User: A 70-residue minibinder covers a patch of helix, strand and loops, mostly near the C-terminus of proteasome subunit alpha from Jonesia denitrificans. How does it sit there?

Target: MSMPFYISPEQLMADRADYARKGIARGRAVIVATCTEGIVFATENHSQALHKISEIYDRIGFAAVGKYNEFEALRVAGIRYADLRGYSYDRSDVTARALAHAYAQTLGTAFTTESKPMEVEVVVAELGHDASRDEIYHLSYDGSVAQEHGCVVIGGDQDTIDAVFRSSWEPTMSLADTLTAITQALSQPPQKDAEHTMVTPAPTYEAALLDRSRPRRTFRRLTVTDFVPSTQGTRS

Starting binder: DEINITVLKMNLPNEDGKEERYLFPVVRINKKDGKKATARGVMPAKDADEQKEKVIEYMIKTAKEELKKQ

Predicted structure:
């Protein structure tokens, strides 16, 4: 039988942060970005049943990386929060900013008081009437919240993916061009693995849009026709 | 003058929501004078043996015609 030695509060918090980061880094990245048609979400996801991208409310979308059961619990809680608030007050009182603060409290409490932190990062985004009014909130495992301007990458080799994506993305691009930039950034091999000659399966993408042309229920899942400019692959 | 052809493979939902594999050819032409053109296409992977070469030839022609307009 062994007894634990003293671990300082500072070391305990560092150990918990390291645990959460390792869990998040194992997941595939998600990109959330403004484009002309609205806010697009995309990730590599080989499961048809276990979504990383979901609707929360009329103009609010959710994306997450990390452990599925943990971010699924957050998604369900967010939907219930939004529905109760919209029922009790006004639909316009349901905002991504308020939801982001509620998630930040949940994540922060778990980070400091639970037996282990939640191994997740979350994005909540709210569609504006134009691109300059889009709101994107990034929530980290420790409960910190940041408002992102135009786009965000969470999970995976996110610094590398972010650099590649930003090199080809502008918020005035079409949906199809934005999806091309997203999939190119998500498909970059990690630098440490680039030397191996490997045949990898074609990636499966999960993608959705908060569609600016819709007055309500703006969330829609994307199909192949959204990935091709209408003049090149789809006739209206 | 430089012609780059890239073919991306992706699994995406079709219009009925069923996951299928698609090829996304991308043709980029960069001229020595700095003029550039890009053409993009899509085809179901199941049709690639029949269609890919013809589609890419058409895309190169389209990109070259775009360059002449610049």
């Amino acid at each position: 039988m062994s007894m634990p030695f003293y671990i300082s509060p500072e070391q305990l918090m560092a150990d918990r942060a390291d645990y959460a980061r390792k869990g998040i880094a194992r997941g595939r990245a998600v990109i959330v970005a403004t484009c002309t048609e609205g806010i697009v979400f995309a990730t590599e996801n080989h499961s048809q049943a276990l979504h990383k991208i979901s609707e929360i409310y009329d103009r609010i979308g959710f994306a997450a990386v990390g452990k599925y059961n943990e971010f699924e619990a957050l998604r369900v809680a967010g939907i219930r929060y939004a529905d109760l608030r919209g029922y009790s007050y006004d639909r316009s009182d349901v905002t991504a900013r308020a939801l982001a603060h509620a998630y930040a409290q949940t994540l922060g409490t778990a980070f400091t008081t639970e037996s282990k932190p939640m191994e997740v990062e979350v994005v909540v985004a709210e569609l504006g009437h134009d691109a300059s009014r889009d709101e994107i909130y990034h929530l980290s495992y420790d409960g910190s919240v940041a408002q992102e301007h135009g786009c965000v990458v969470i999970g995976g080799d996110q610094d590398t993916i972010d650099a590649v994506f930003r090199s080809s993305w502008e918020p005035t691009m079409s949906l199809a061009d934005t999806l091309t930039a997203i999939t190119q950034a998500l498909s970059q091999p990690p630098q440490k693995d680039a030397e191996h000659t490997m045949v990898t399966p074609a990636p499966t993408y999960e993608a959705a849009l908060l569609d600016r042309s819709r007055p309500r229920r703006t969330f829609r899942r994307l199909t192949v026709t959204d990935f091709v400019p209408s003049t090149q692959g789809t006739r209206s | 003058d430089e012609i780059n052809i890239t073919v991306l493979k992706m699994n995406l939902p079709n219009e009925d929501g069923k996951e299928e594999r698609y090829l996304f050819p991308v043709v980029r032409i960069n001229k020595k004078d700095g003029k550039k053109a890009t053409a993009r296409g899509v085809m179901p992977a199941k049709d690639a043996d029949e269609q890919k070469e013809k589609v890419i030839e058409y895309m190169i022609k389209t990109a070259k015609e775009e360059l002449k307009k610049q």

Advisor: All structures and binding effects here come from computation, not measurement. Binder Asn11 and Pro13 make backbone hydrogen bonds with target Pro203, Tyr205 and Val224, while binder Met10, Leu12, Tyr22 and Phe24 cover a hydrophobic patch around target Tyr205, Val224 and Phe227. Each trial makes substitutions in the template, the best binder so far.

User: Are K9P, M10I and V26T expected to increase affinity?

Advisor: Yes, an increase is expected, and this becomes the template. Binder Pro9 rests against target Ala202, which lysine only grazes, and Ile10 keeps methionine's contacts with target Thr183 and Tyr205. Proline may steady the strand, but its effect is not isolated.

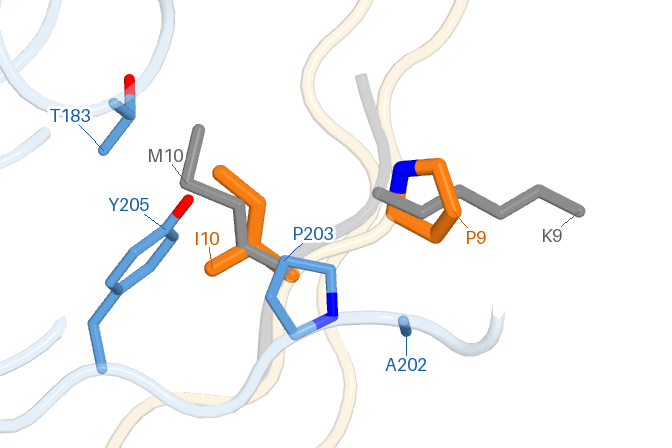
M10I and K9P by target Thr183, Ala202 and Tyr205, with old side chains gray, new ones orange and target residues blue. Dashes in these pictures mark polar contacts in a single prediction; the text goes by what most predictions agree on, which may be fewer bonds.

User: Do T6S, G41M, Q51G and V55I weaken or strengthen the grip?

Advisor: They are predicted to weaken it greatly. Only binder Met41 reaches the target, brushing its Val228 and Thr231. Glycine may destabilize the binder's helix, though the contacts explain little.

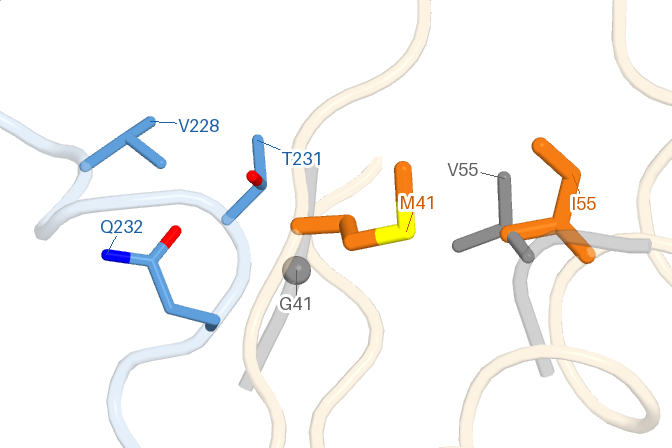
G41M and V55I, with target Val228, Thr231 and Gln232.

User: Would you expect E15K, F24Y and V55I to help engagement?

Advisor: No, predicted engagement is about the same, so the template stays. Binder Tyr24 keeps target Phe227 and adds a hydrogen bond to target Thr180, but Lys15 loosens the contact with target Thr225. These effects may cancel.

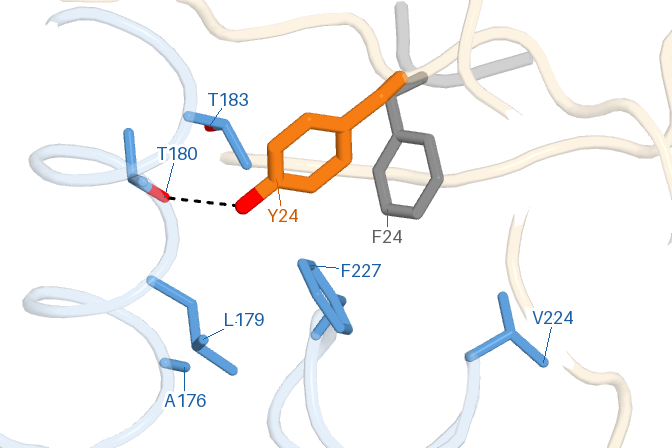
F24Y, with target Thr180, Thr183 and Phe227.

User: Are L12W, F24L and A45V expected to raise affinity?

Advisor: No; a large decrease is expected. Binder Trp12 reaches further, to target Ala207 and Leu222, but the pose shifts and binder Asn11 loses its hydrogen bond to target Thr204. The bulky ring may displace the strand.

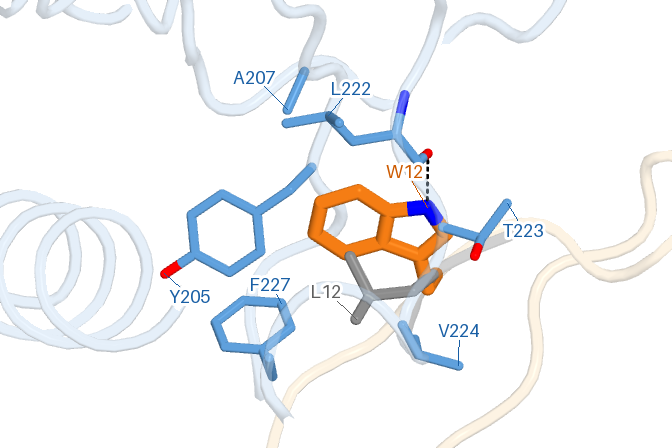
L12W, with target Tyr205, Leu222 and Phe227.

User: Do L12Y, R21L, K36N and R40S loosen or tighten the grip?

Advisor: They loosen the predicted grip, and the binder relocates. Its residue 12 leaves target Val224 and Phe227 for Tyr81, Leu84 and Arg85, while its residue 40 trades target Thr180 and Pro229 for hydrogen bonds to Arg80.

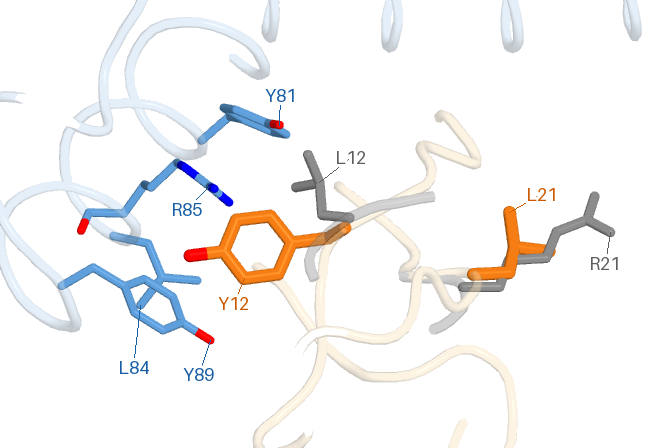
L12Y and R21L by target Tyr81, Leu84 and Arg85, with the old binder overlaid on the new pose.

User: Should N14Q, Y22E, F24Y and K36S help the binder engage?

Advisor: No, they are expected to hinder it. In a different pose, binder Glu22 forms a salt bridge with target Arg80, which binder Tyr24 also touches. Replacing the ring that covers target Val224 with a charge may disfavor the original site.

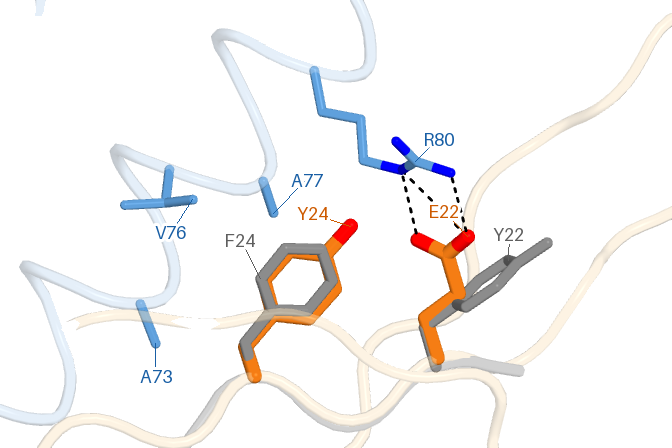
F24Y and Y22E by target Val76 and Arg80, with the old binder overlaid on the new pose.

User: Is higher affinity expected from E19L, F24L, V27M and T38K?

Advisor: No; essentially no change is expected, and the template stays. Binder Leu19 replaces a hydrogen bond to target Gln48 with packing against Gln48 and Thr204. Binder Leu24 still meets target Phe227, suggesting that this contact needs no ring.

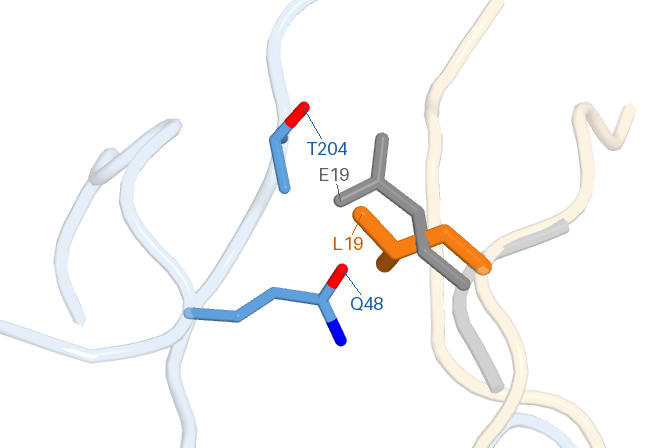
E19L, with target Gln48 and Thr204.

User: Do E15Q, Y22L and E66Q weaken or strengthen binding?

Advisor: They weaken predicted binding slightly. Binder Leu22 keeps target Val224 and reaches Phe227, but binder Phe24 loses that contact. The shifted pose also drops hydrogen bonds to target Thr204 and Gln48, possibly explaining the cost.

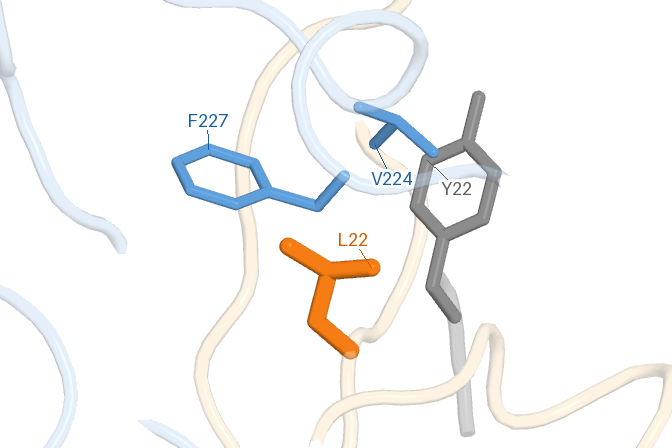
Y22L, with target Val224 and Phe227.

User: Would P9F, P13H, N14Y and T38N help engagement?

Advisor: No, they are predicted to hinder it severely, and no reliable pose emerges. The template's Pro9 meets target Ala202 and its Pro13 bonds to the backbone of target Val224, so replacing both may disorder the binding strand.

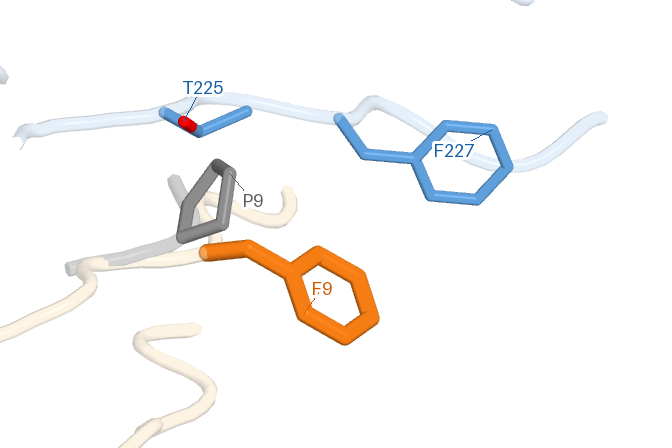
P9F by target Thr225 and Phe227, with the old binder overlaid on the new pose.

User: Are E15Y, T38P and V42Y expected to increase affinity?

Advisor: No; a large decrease is expected. The template's Glu15 and Val42 touch target Thr225 and Val228, but their replacements cannot be placed with confidence. Proline might disrupt the binder's third strand.

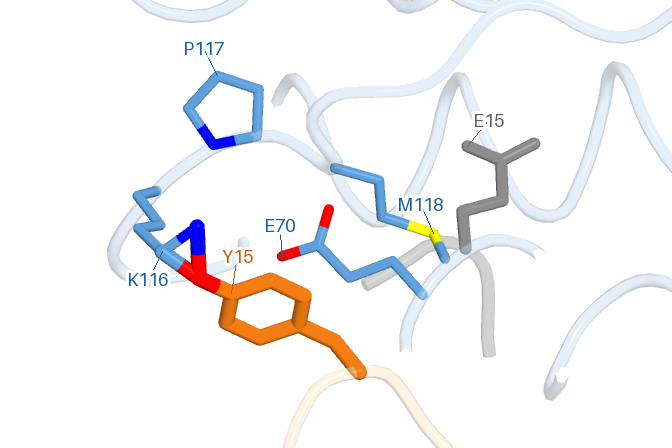
E15Y by target Glu70, Lys116 and Met118, with the old binder overlaid on the new pose.

User: Do E15Y, E19D, R40L and M59Y weaken or strengthen the grip?

Advisor: They greatly weaken the modelled grip. The template's Glu19 bonds to target Gln48, and its Arg40 lies against target Thr180 and Pro229. The new pose is too uncertain to show which change matters.

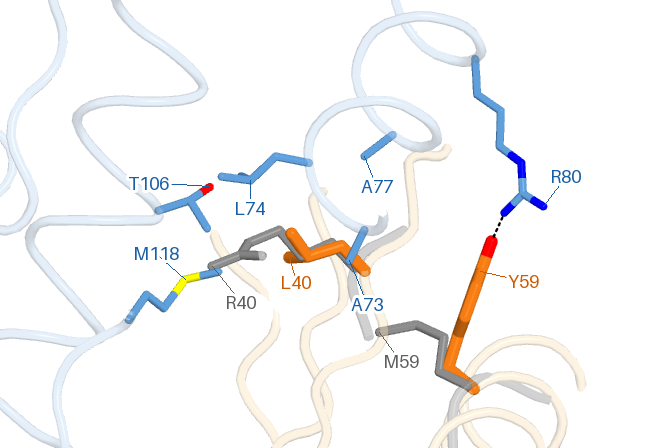
R40L and M59Y by target Ala73, Arg80 and Met118, with the old binder overlaid on the new pose.

User: Would you expect P9F, L12Y and N30K to help?

Advisor: No, predicted engagement falls sharply, with no dependable pose. Larger rings may fit poorly where binder Pro9 meets target Ala202 and binder Leu12 meets target Val224 and Phe227; tyrosine also brings a polar hydroxyl.

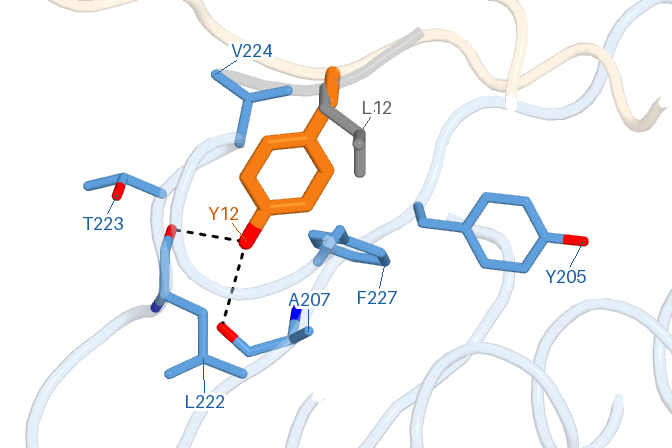
L12Y, with target Tyr205, Val224 and Phe227.

User: Should affinity rise with E15H, T38E, G41S and E66Q?

Advisor: No; a large drop is expected. Binder residue 15 loses target Thr225, and none of the new side chains holds a steady contact. The shifted pose gains polar bonds elsewhere, so the contacts leave the drop largely unexplained.

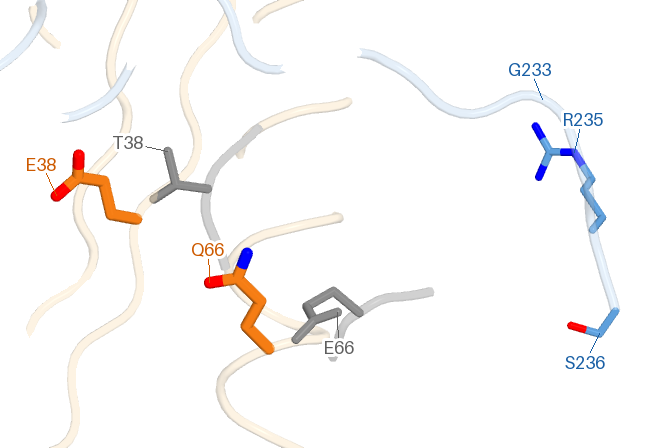
T38E and E66Q, with target Gly233, Arg235 and Ser236.

User: Do N4F, T6S, R21Q and F24Y loosen or tighten the grip?

Advisor: They tighten the predicted grip, giving a new template. Binder Tyr24 keeps target Phe227, adds Thr183 and Val228, and hydrogen-bonds to Thr180. As the pose shifts, binder Thr26 bonds to target Gln184. Tyrosine seems suited to this partly polar edge, but earlier trials containing it bring no gain, so context probably matters.

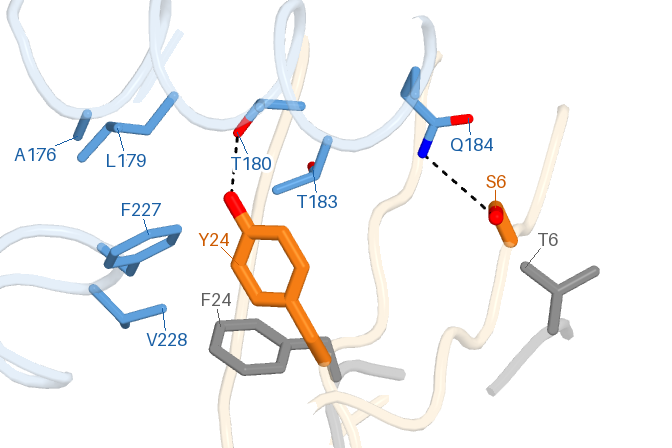
F24Y and T6S, with target Thr180, Gln184 and Phe227.

User: Would E19I, E20V, G41M and T62V help engagement?

Advisor: Yes, they are predicted to help slightly, and all join the template. Binder Ile19 contacts target Thr204 as well as Gln48, and binder Arg28 gains a hydrogen bond to target Gln184. Isoleucine and valine favor strands, which may contribute.

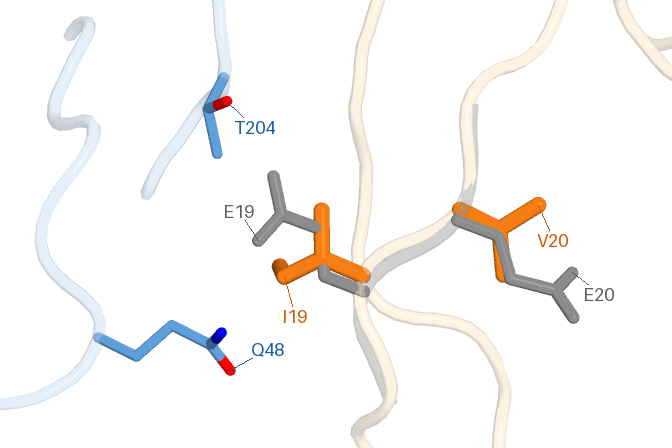
E19I and E20V, with target Gln48 and Thr204.

User: Are L12N, R28K, A39Q and R40N expected to increase affinity?

Advisor: No; a large decrease is expected, with no trustworthy pose. The substitutions remove binder Leu12 from the hydrophobic patch, Arg28 from target Gln184, and Arg40 from a salt bridge with target Asp177. Short, neutral, polar asparagine probably replaces neither leucine's packing nor arginine's reach.

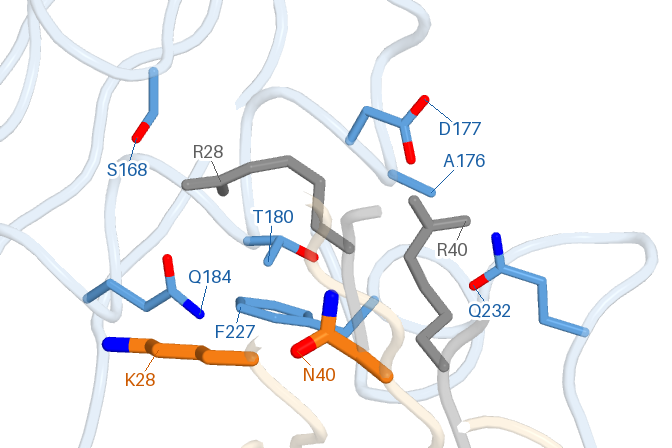
R40N and R28K, with target Asp177, Thr180 and Gln184.

User: Do I10M, L12F and Y24L weaken or strengthen the grip?

Advisor: Neither; the predicted grip is essentially unchanged, and the template stays. Binder Phe12 extends to target Ala207, Leu222 and Thr223, but Leu24 cannot make tyrosine's bond to target Thr180, and bonds to target Gln184 vanish. Added packing may offset those losses.

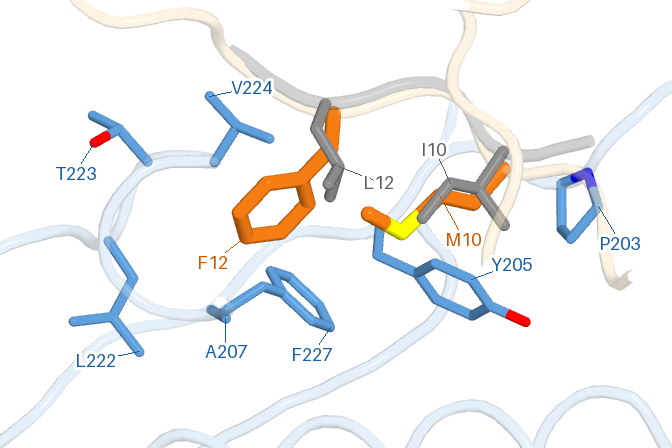
L12F and I10M, with target Tyr205, Leu222 and Phe227.

User: Which design comes out best?

Advisor: The one carrying K9P, M10I and V26T, then N4F, T6S, R21Q and F24Y, then E19I, E20V, G41M and T62V. Its predicted binding is far better than the start's, with moderate confidence in the interface.

Best binder: DEIFISVLPINLPNEDGKIVQYLYPTVRINKKDGKKATARMVMPAKDADEQKEKVIEYMIKVAKEELKKQ

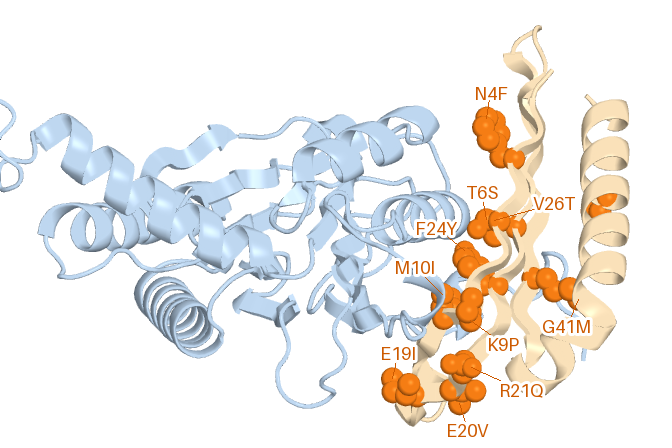
The whole final complex, with the target pale blue, the binder pale orange and side chains that differ from the start as orange spheres.

User: What does this target want from a binder?

Advisor: Substitutions come in groups, so individual preferences are inferences. The predictions favor a strand whose Asn11 and Pro13 pair with the target backbone, with Pro9 against target Ala202. Hydrophobic binder residues at 10, 12, 22, 24 and 42 cover target Tyr205, Val224, Phe227 and Val228. Leucine or phenylalanine suits position 12, and isoleucine suits 19.

Along the target helix, they favor polar partners: binder Tyr24 for target Thr180, although leucine is tolerated; binder Thr26 and Arg28 for target Gln184; and binder Arg40 for target Asp177.

They disfavor binders carrying tryptophan, tyrosine or asparagine at 12, phenylalanine at 9, tyrosine at 15, glutamate at 22, glycine at helical position 51, or serine, leucine or asparagine at 40. Extra contacts alone do not ensure better predicted binding.